# Reshaping a two-helix minibinder against a bacterial methyltransferase

The target was a type 12 methyltransferase from Pseudomonadota, and the starting design was a 66-residue minibinder with two helices.

Target sequence: MDRETRIRALWDANAAAWTDAVRGGGIRSRRVATDAAIVEAVLARQPRAVLDVGCGEGWLARALAREGVDVLGVDGAPALIAQAQASGAGRFQVLTQEALAEEGLDARFDGVVCNFALFGKTVVERLFARMPDLLQPRGALIVQTLHPSAVDDEGARRDGWRDGSWQGCGDGFGEAPPWYFRTLDGWRQLIEASGMRLIEYREPSDPADGRPLSLLLIATPS

Starting design: SEFEEELEKLIEQYIETMEIQIAALIKAIENGAPPETIKYAAQDVVATYKYYSEMILILIKEELEQ

Every structure here was computed, and every verdict on binding came from evaluating those models, with nothing measured.

The binder's first helix laid Gln13, Thr17 and Ile20 against target Ala79, Pro78 and Ala82, respectively. On its second helix, Tyr40, Asp44 and Ala47 met the target strand carrying Gln93 and Val94. Binder Thr48, Tyr51 and Tyr52 gathered around target Pro78, with both tyrosines also reaching Asp12, while binder Met55, Ile58 and Glu62 ran along the target's N-terminus. Each candidate was built on the baseline, the best design up to that point.

## 1. T17W, I20F and Y40L

The predicted effect of T17W, I20F and Y40L on binding, judged against the baseline, was a large reduction. Binder Thr17, Ile20 and Tyr40 had rested on target Pro78, Ala82 and Gln93, but the candidate could not be placed reliably. Two bulkier rings on the first helix may have crowded the target, though no single change could be blamed.

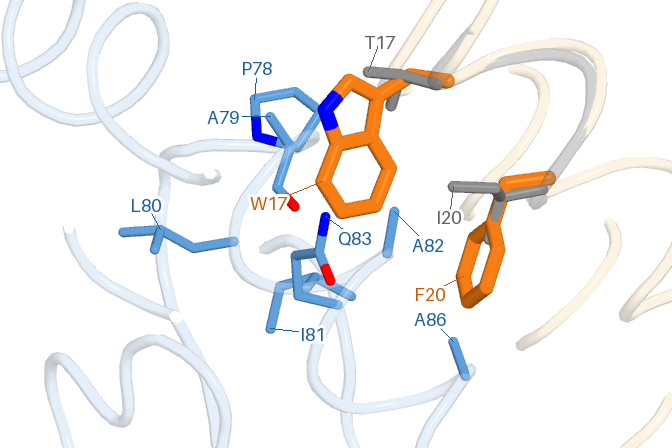
T17W and I20F overlaid on the earlier pose near target Pro78 and Ala82, with old side chains gray, new ones orange and target residues blue. Throughout, dashed lines are the polar contacts of just the one model drawn; the text goes by what most predictions agree on, which may be fewer bonds.

## 2. Q21H, T48L and Y51L

Swapped into the baseline, Q21H, T48L and Y51L severely impaired predicted binding. Binder Gln21 had only grazed the target, whereas Thr48 touched target Pro78 and Tyr51 spanned Arg8, Asp12 and Pro78. No dependable binding mode emerged, perhaps because the leucines fitted poorly around the proline.

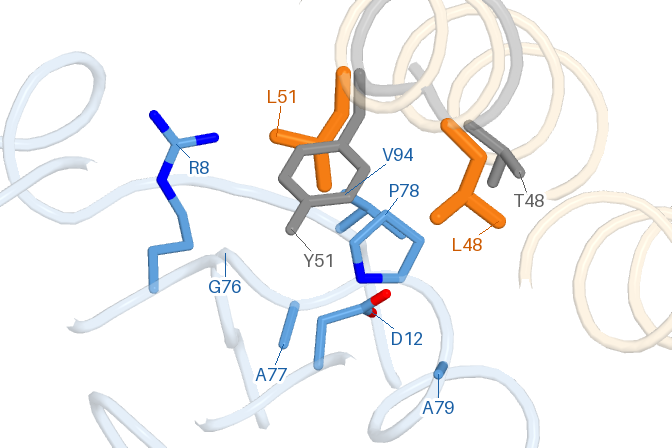
Y51L and T48L overlaid on the earlier pose near target Arg8, Asp12 and Pro78.

## 3. Q21Y, I58L and E62L

Q21Y, I58L and E62L, when placed in the baseline, shifted predicted binding unfavorably. Binder Tyr21 hydrogen-bonded to the backbone of target Pro78 and Ala82 and leaned on Ile81 and Val94, while binder Glu54 gained a salt bridge to target Arg8. However, binder Leu58 sat on target Thr5 instead of Met1, and Leu62 lacked the glutamate's bond to the Met1 backbone. The new contacts evidently did not cover the cost.

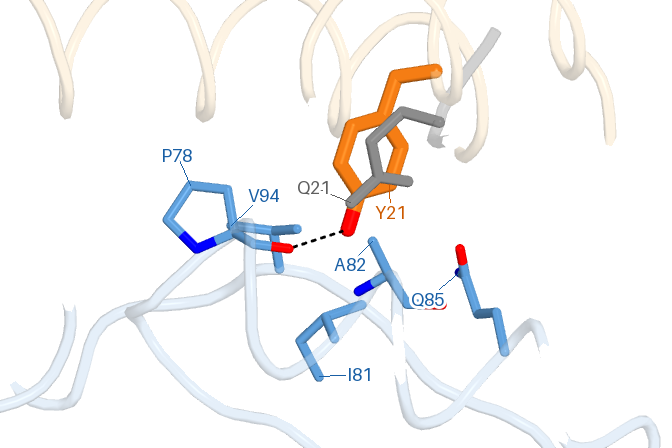
Q21Y beside target Pro78, Ile81, Ala82 and Val94.

## 4. D44M

The effect of D44M on modelled binding was a steep drop. Binder Asp44 had hydrogen-bonded to target Gln85 and the backbone of Val94, and with methionine the model found no convincing placement. This lone change suggested that the strand needed a short, polar partner.

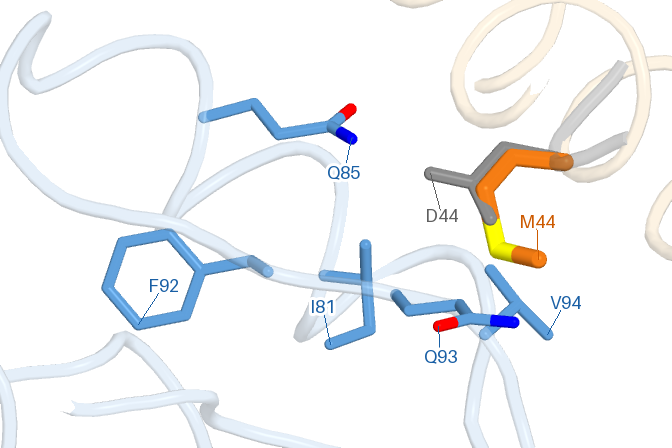
D44M overlaid on the earlier pose near target Gln85, Gln93 and Val94.

## 5. Q21L

Swapped into the baseline, Q21L boosted predicted binding. Where the glutamine had merely brushed the surface, binder Leu21 settled against target Ala82 and Gln85. Leucine suits a helix and probably buried this patch without leaving a polar group unsatisfied. Binder Tyr52 lost some contact with target Asp12 but kept its hydrogen bond. This candidate became the baseline.

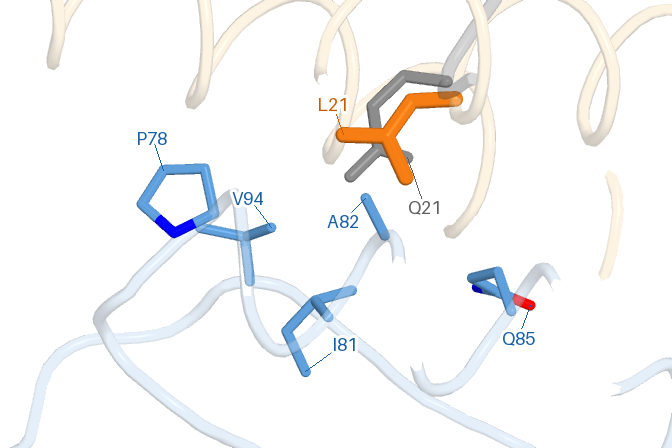
Q21L beside target Ala82 and Gln85.

## 6. A24N, Y40N and Y51V

A24N, Y40N and Y51V, placed in the new baseline, shifted predicted binding sharply downward. Binder Asn24 gained a hydrogen bond to target Gln85, but Asn40 hardly reached Gln93, and Val51 kept Pro78 while losing Arg8 and Asp12. Valine was presumably too short to span the site, although the changes were not separated.

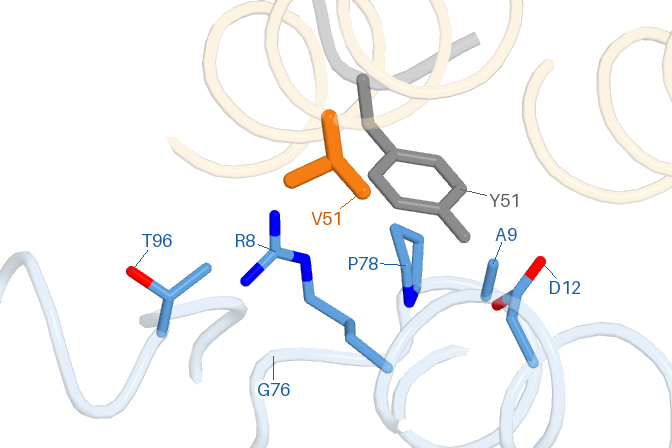
Y51V near target Arg8, Asp12 and Pro78.

## 7. D44H

The computed effect of D44H on binding was a large reduction. The aspartate's hydrogen bond to the target's Val94 backbone gave way to an uncertain placement of the binder. Histidine can form hydrogen bonds, so polarity alone seemed insufficient; size and geometry probably mattered too.

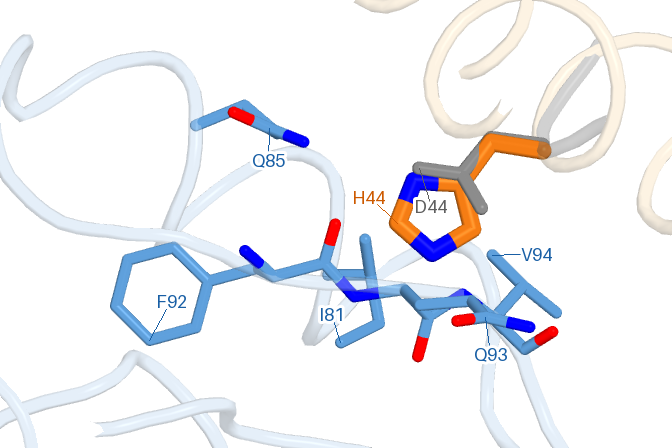
D44H overlaid on the earlier pose near target Phe92, Gln93 and Val94.

## 8. Y52M and E62K

Introducing Y52M and E62K greatly impaired predicted binding. Binder Tyr52 had hydrogen-bonded to target Asp12 and covered Pro78, and Glu62 had bonded to the Met1 backbone. Neither replacement held a lasting contact. Binder Tyr14 picked up a hydrogen bond to target Asp12, apparently too little to compensate.

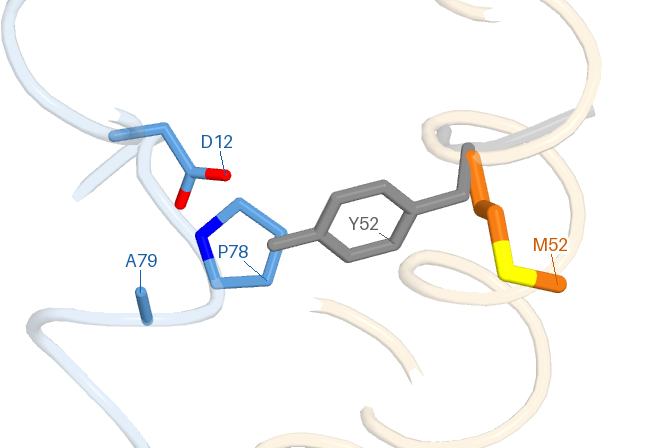
Y52M near target Asp12, Pro78 and Ala79.

## 9. Q13F, I20F and E36I

With Q13F, I20F and E36I in the baseline, expected binding shifted far for the worse, and the model gave no trustworthy arrangement. Phenylalanine could not reproduce binder Gln13's hydrogen bond to the target's Asp12 backbone, and may have been too bulky against Ala82 in place of Ile20. Binder Glu36 had made no regular contact.

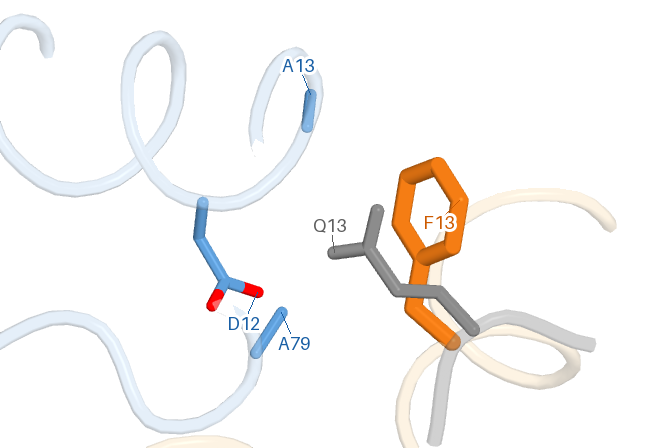
Q13F near target Asp12, Ala13 and Ala79.

## 10. D44N and Y51F

The predicted effect of D44N and Y51F on binding was an improvement. Binder Asn44 hydrogen-bonded to the backbone of both target Phe92 and Val94, plausibly because an amide can donate as well as accept. Binder Phe51 retained the tyrosine's contacts with target Arg8, Asp12 and Pro78, so the hydroxyl looked dispensable. Elsewhere, binder Ala24 met target Gln85 and Met55 met Ala9. Neither change was tested alone, and both entered the baseline.

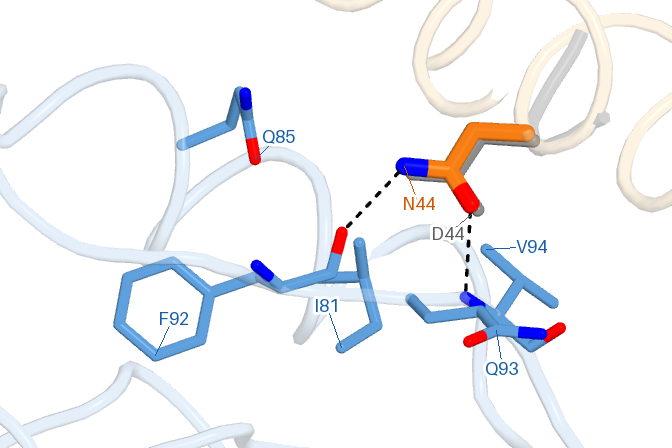
D44N beside target Phe92, Gln93 and Val94.

## 11. F51H and Y52K

Swapped into that baseline, F51H and Y52K badly impaired modelled binding. Binder His51 touched only target Pro78, while Lys52 formed a salt bridge with Asp12 but left the proline. The charge pair seemed a poor trade for the broad coverage of the two original rings.

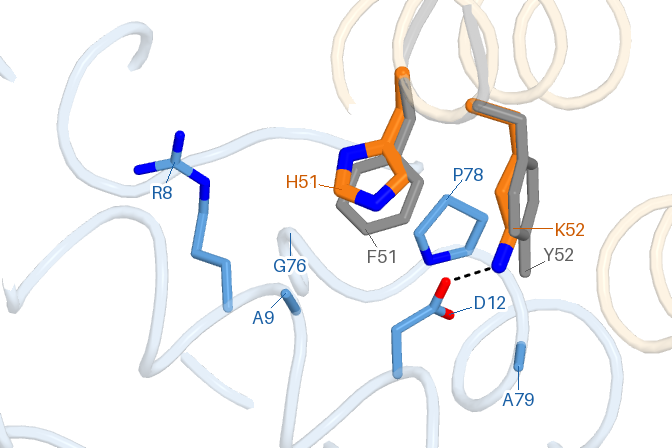
F51H and Y52K near target Arg8, Asp12 and Pro78.

## 12. F51Q and E54T

F51Q and E54T, when placed in the baseline, shifted predicted binding strongly downward. Binder Gln51 stayed on target Pro78 and bonded to the Gly76 backbone, but gave up Arg8 and Asp12. Thr54 lost the glutamate's faint contact with Arg8. Again, a new hydrogen bond apparently could not replace the lost surface.

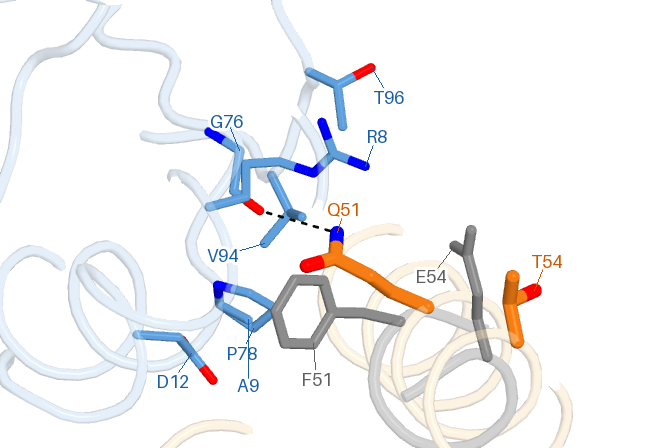
F51Q and E54T near target Arg8, Gly76 and Pro78.

## 13. N44L and F51R

The effect of N44L and F51R on computed binding was a large loss, with no reliable docking arrangement. Leucine could not make binder Asn44's side-chain bonds to the target strand, and arginine would bring positive charge near target Arg8. Either could have been responsible.

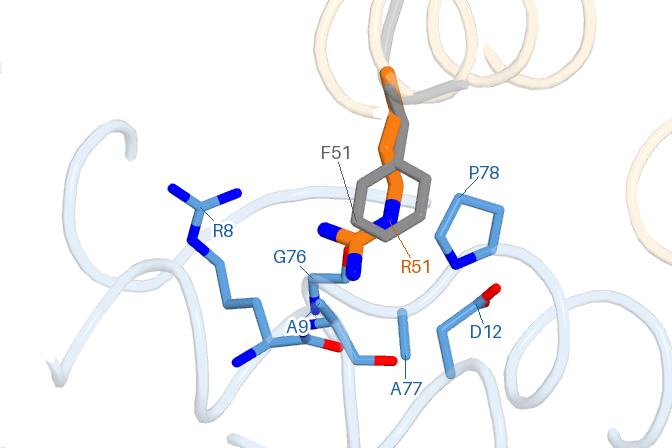
F51R overlaid on the earlier pose near target Arg8, Asp12 and Pro78.

## 14. A47N and F51M

Swapping in A47N and F51M heavily impaired predicted binding. Binder Asn47 kept the alanine's contact with target Val94 and added a bond to its backbone. Binder Met51 lay against target Pro78, Val94 and Thr96, away from Arg8 and Asp12. Hydrophobicity alone therefore seemed insufficient at position 51, though Asn47 may have contributed.

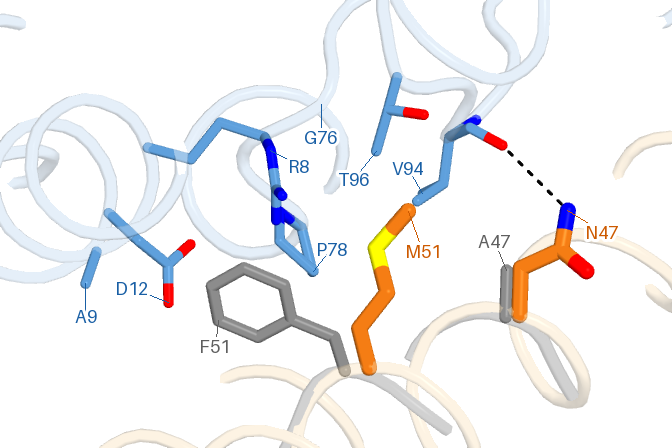
F51M and A47N near target Pro78, Val94 and Thr96.

## 15. A24S

A24S, when placed in the baseline, left predicted binding about where it was. Binder Ala24 had rested on target Gln85, while serine only skimmed Gln85 and Ala86. This edge position appeared to tolerate either small residue, and alanine was kept.

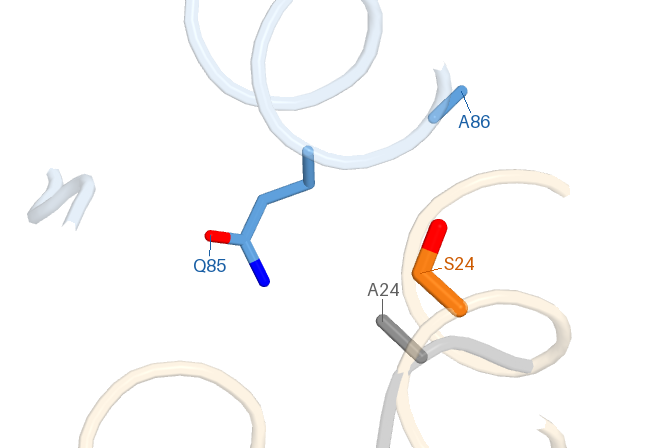
A24S beside target Gln85 and Ala86.

## 16. Q13R, Y14M and Y40I

The predicted effect of Q13R, Y14M and Y40I on binding was an improvement. Binder Arg13 kept the glutamine's bond to the target's Asp12 backbone and its contact with Ala79, adding a salt bridge to Asp12 and contact with Ala13. Binder Ile40 met target Gln93, which Tyr40 no longer held consistently. Neither residue at binder position 14 engaged the target steadily. The salt bridge was a plausible contributor, but the changes were tested only together, and all were carried forward.

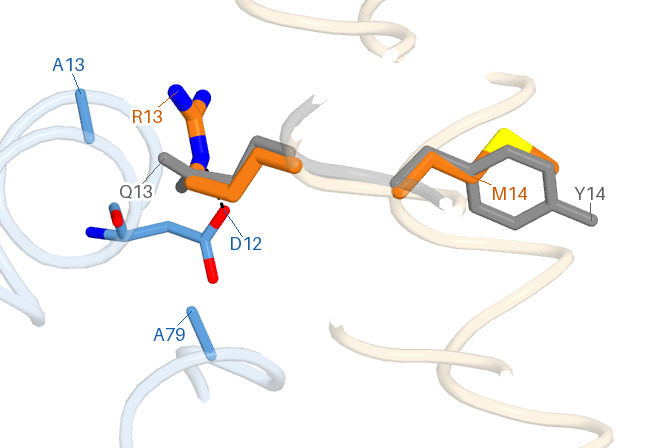
Q13R and Y14M near target Asp12, Ala13 and Ala79.

## The best design and what this target wants

Candidate 16 was the best overall, carrying Q13R, Y14M, Q21L, Y40I, D44N and Y51F. Its predicted binding was far better than the starting design's, and its interface was modelled with confidence.

Final design: SEFEEELEKLIERMIETMEILIAALIKAIENGAPPETIKIAAQNVVATYKFYSEMILILIKEELEQ

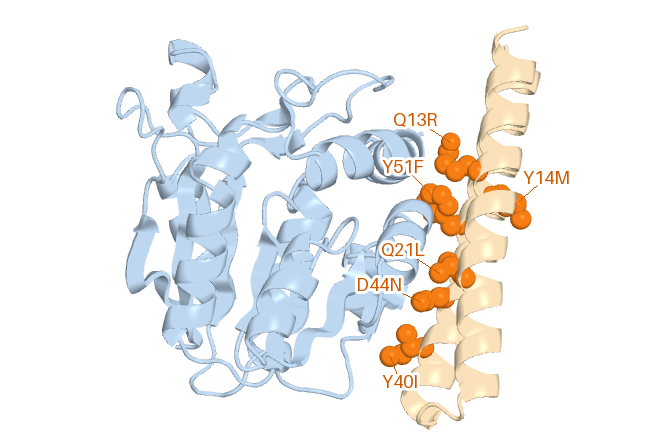
The final complex, with the target pale blue, the binder pale orange and the side chains changed from the start as orange spheres.

The predictions favored a short, polar side chain at binder position 44, facing the backbone of target Phe92 and Val94, with asparagine in the best design. They favored a six-membered aromatic ring at 51, spanning target Arg8, Asp12 and Pro78, and tyrosine at 52, covering Pro78 while bonding to Asp12. Leucine at 21 suited target Ala82 and Gln85. Arginine at 13, paired with target Asp12, and isoleucine at 40, against Gln93, were favored as part of a group, while 24 accepted alanine or serine.

The models argued against methionine or histidine at binder position 44. On the weaker evidence of combined changes, they also disfavored bulky rings at 17 and 20, losing Glu62's bond to target Met1, and trading the rings at 51 and 52 for isolated polar contacts.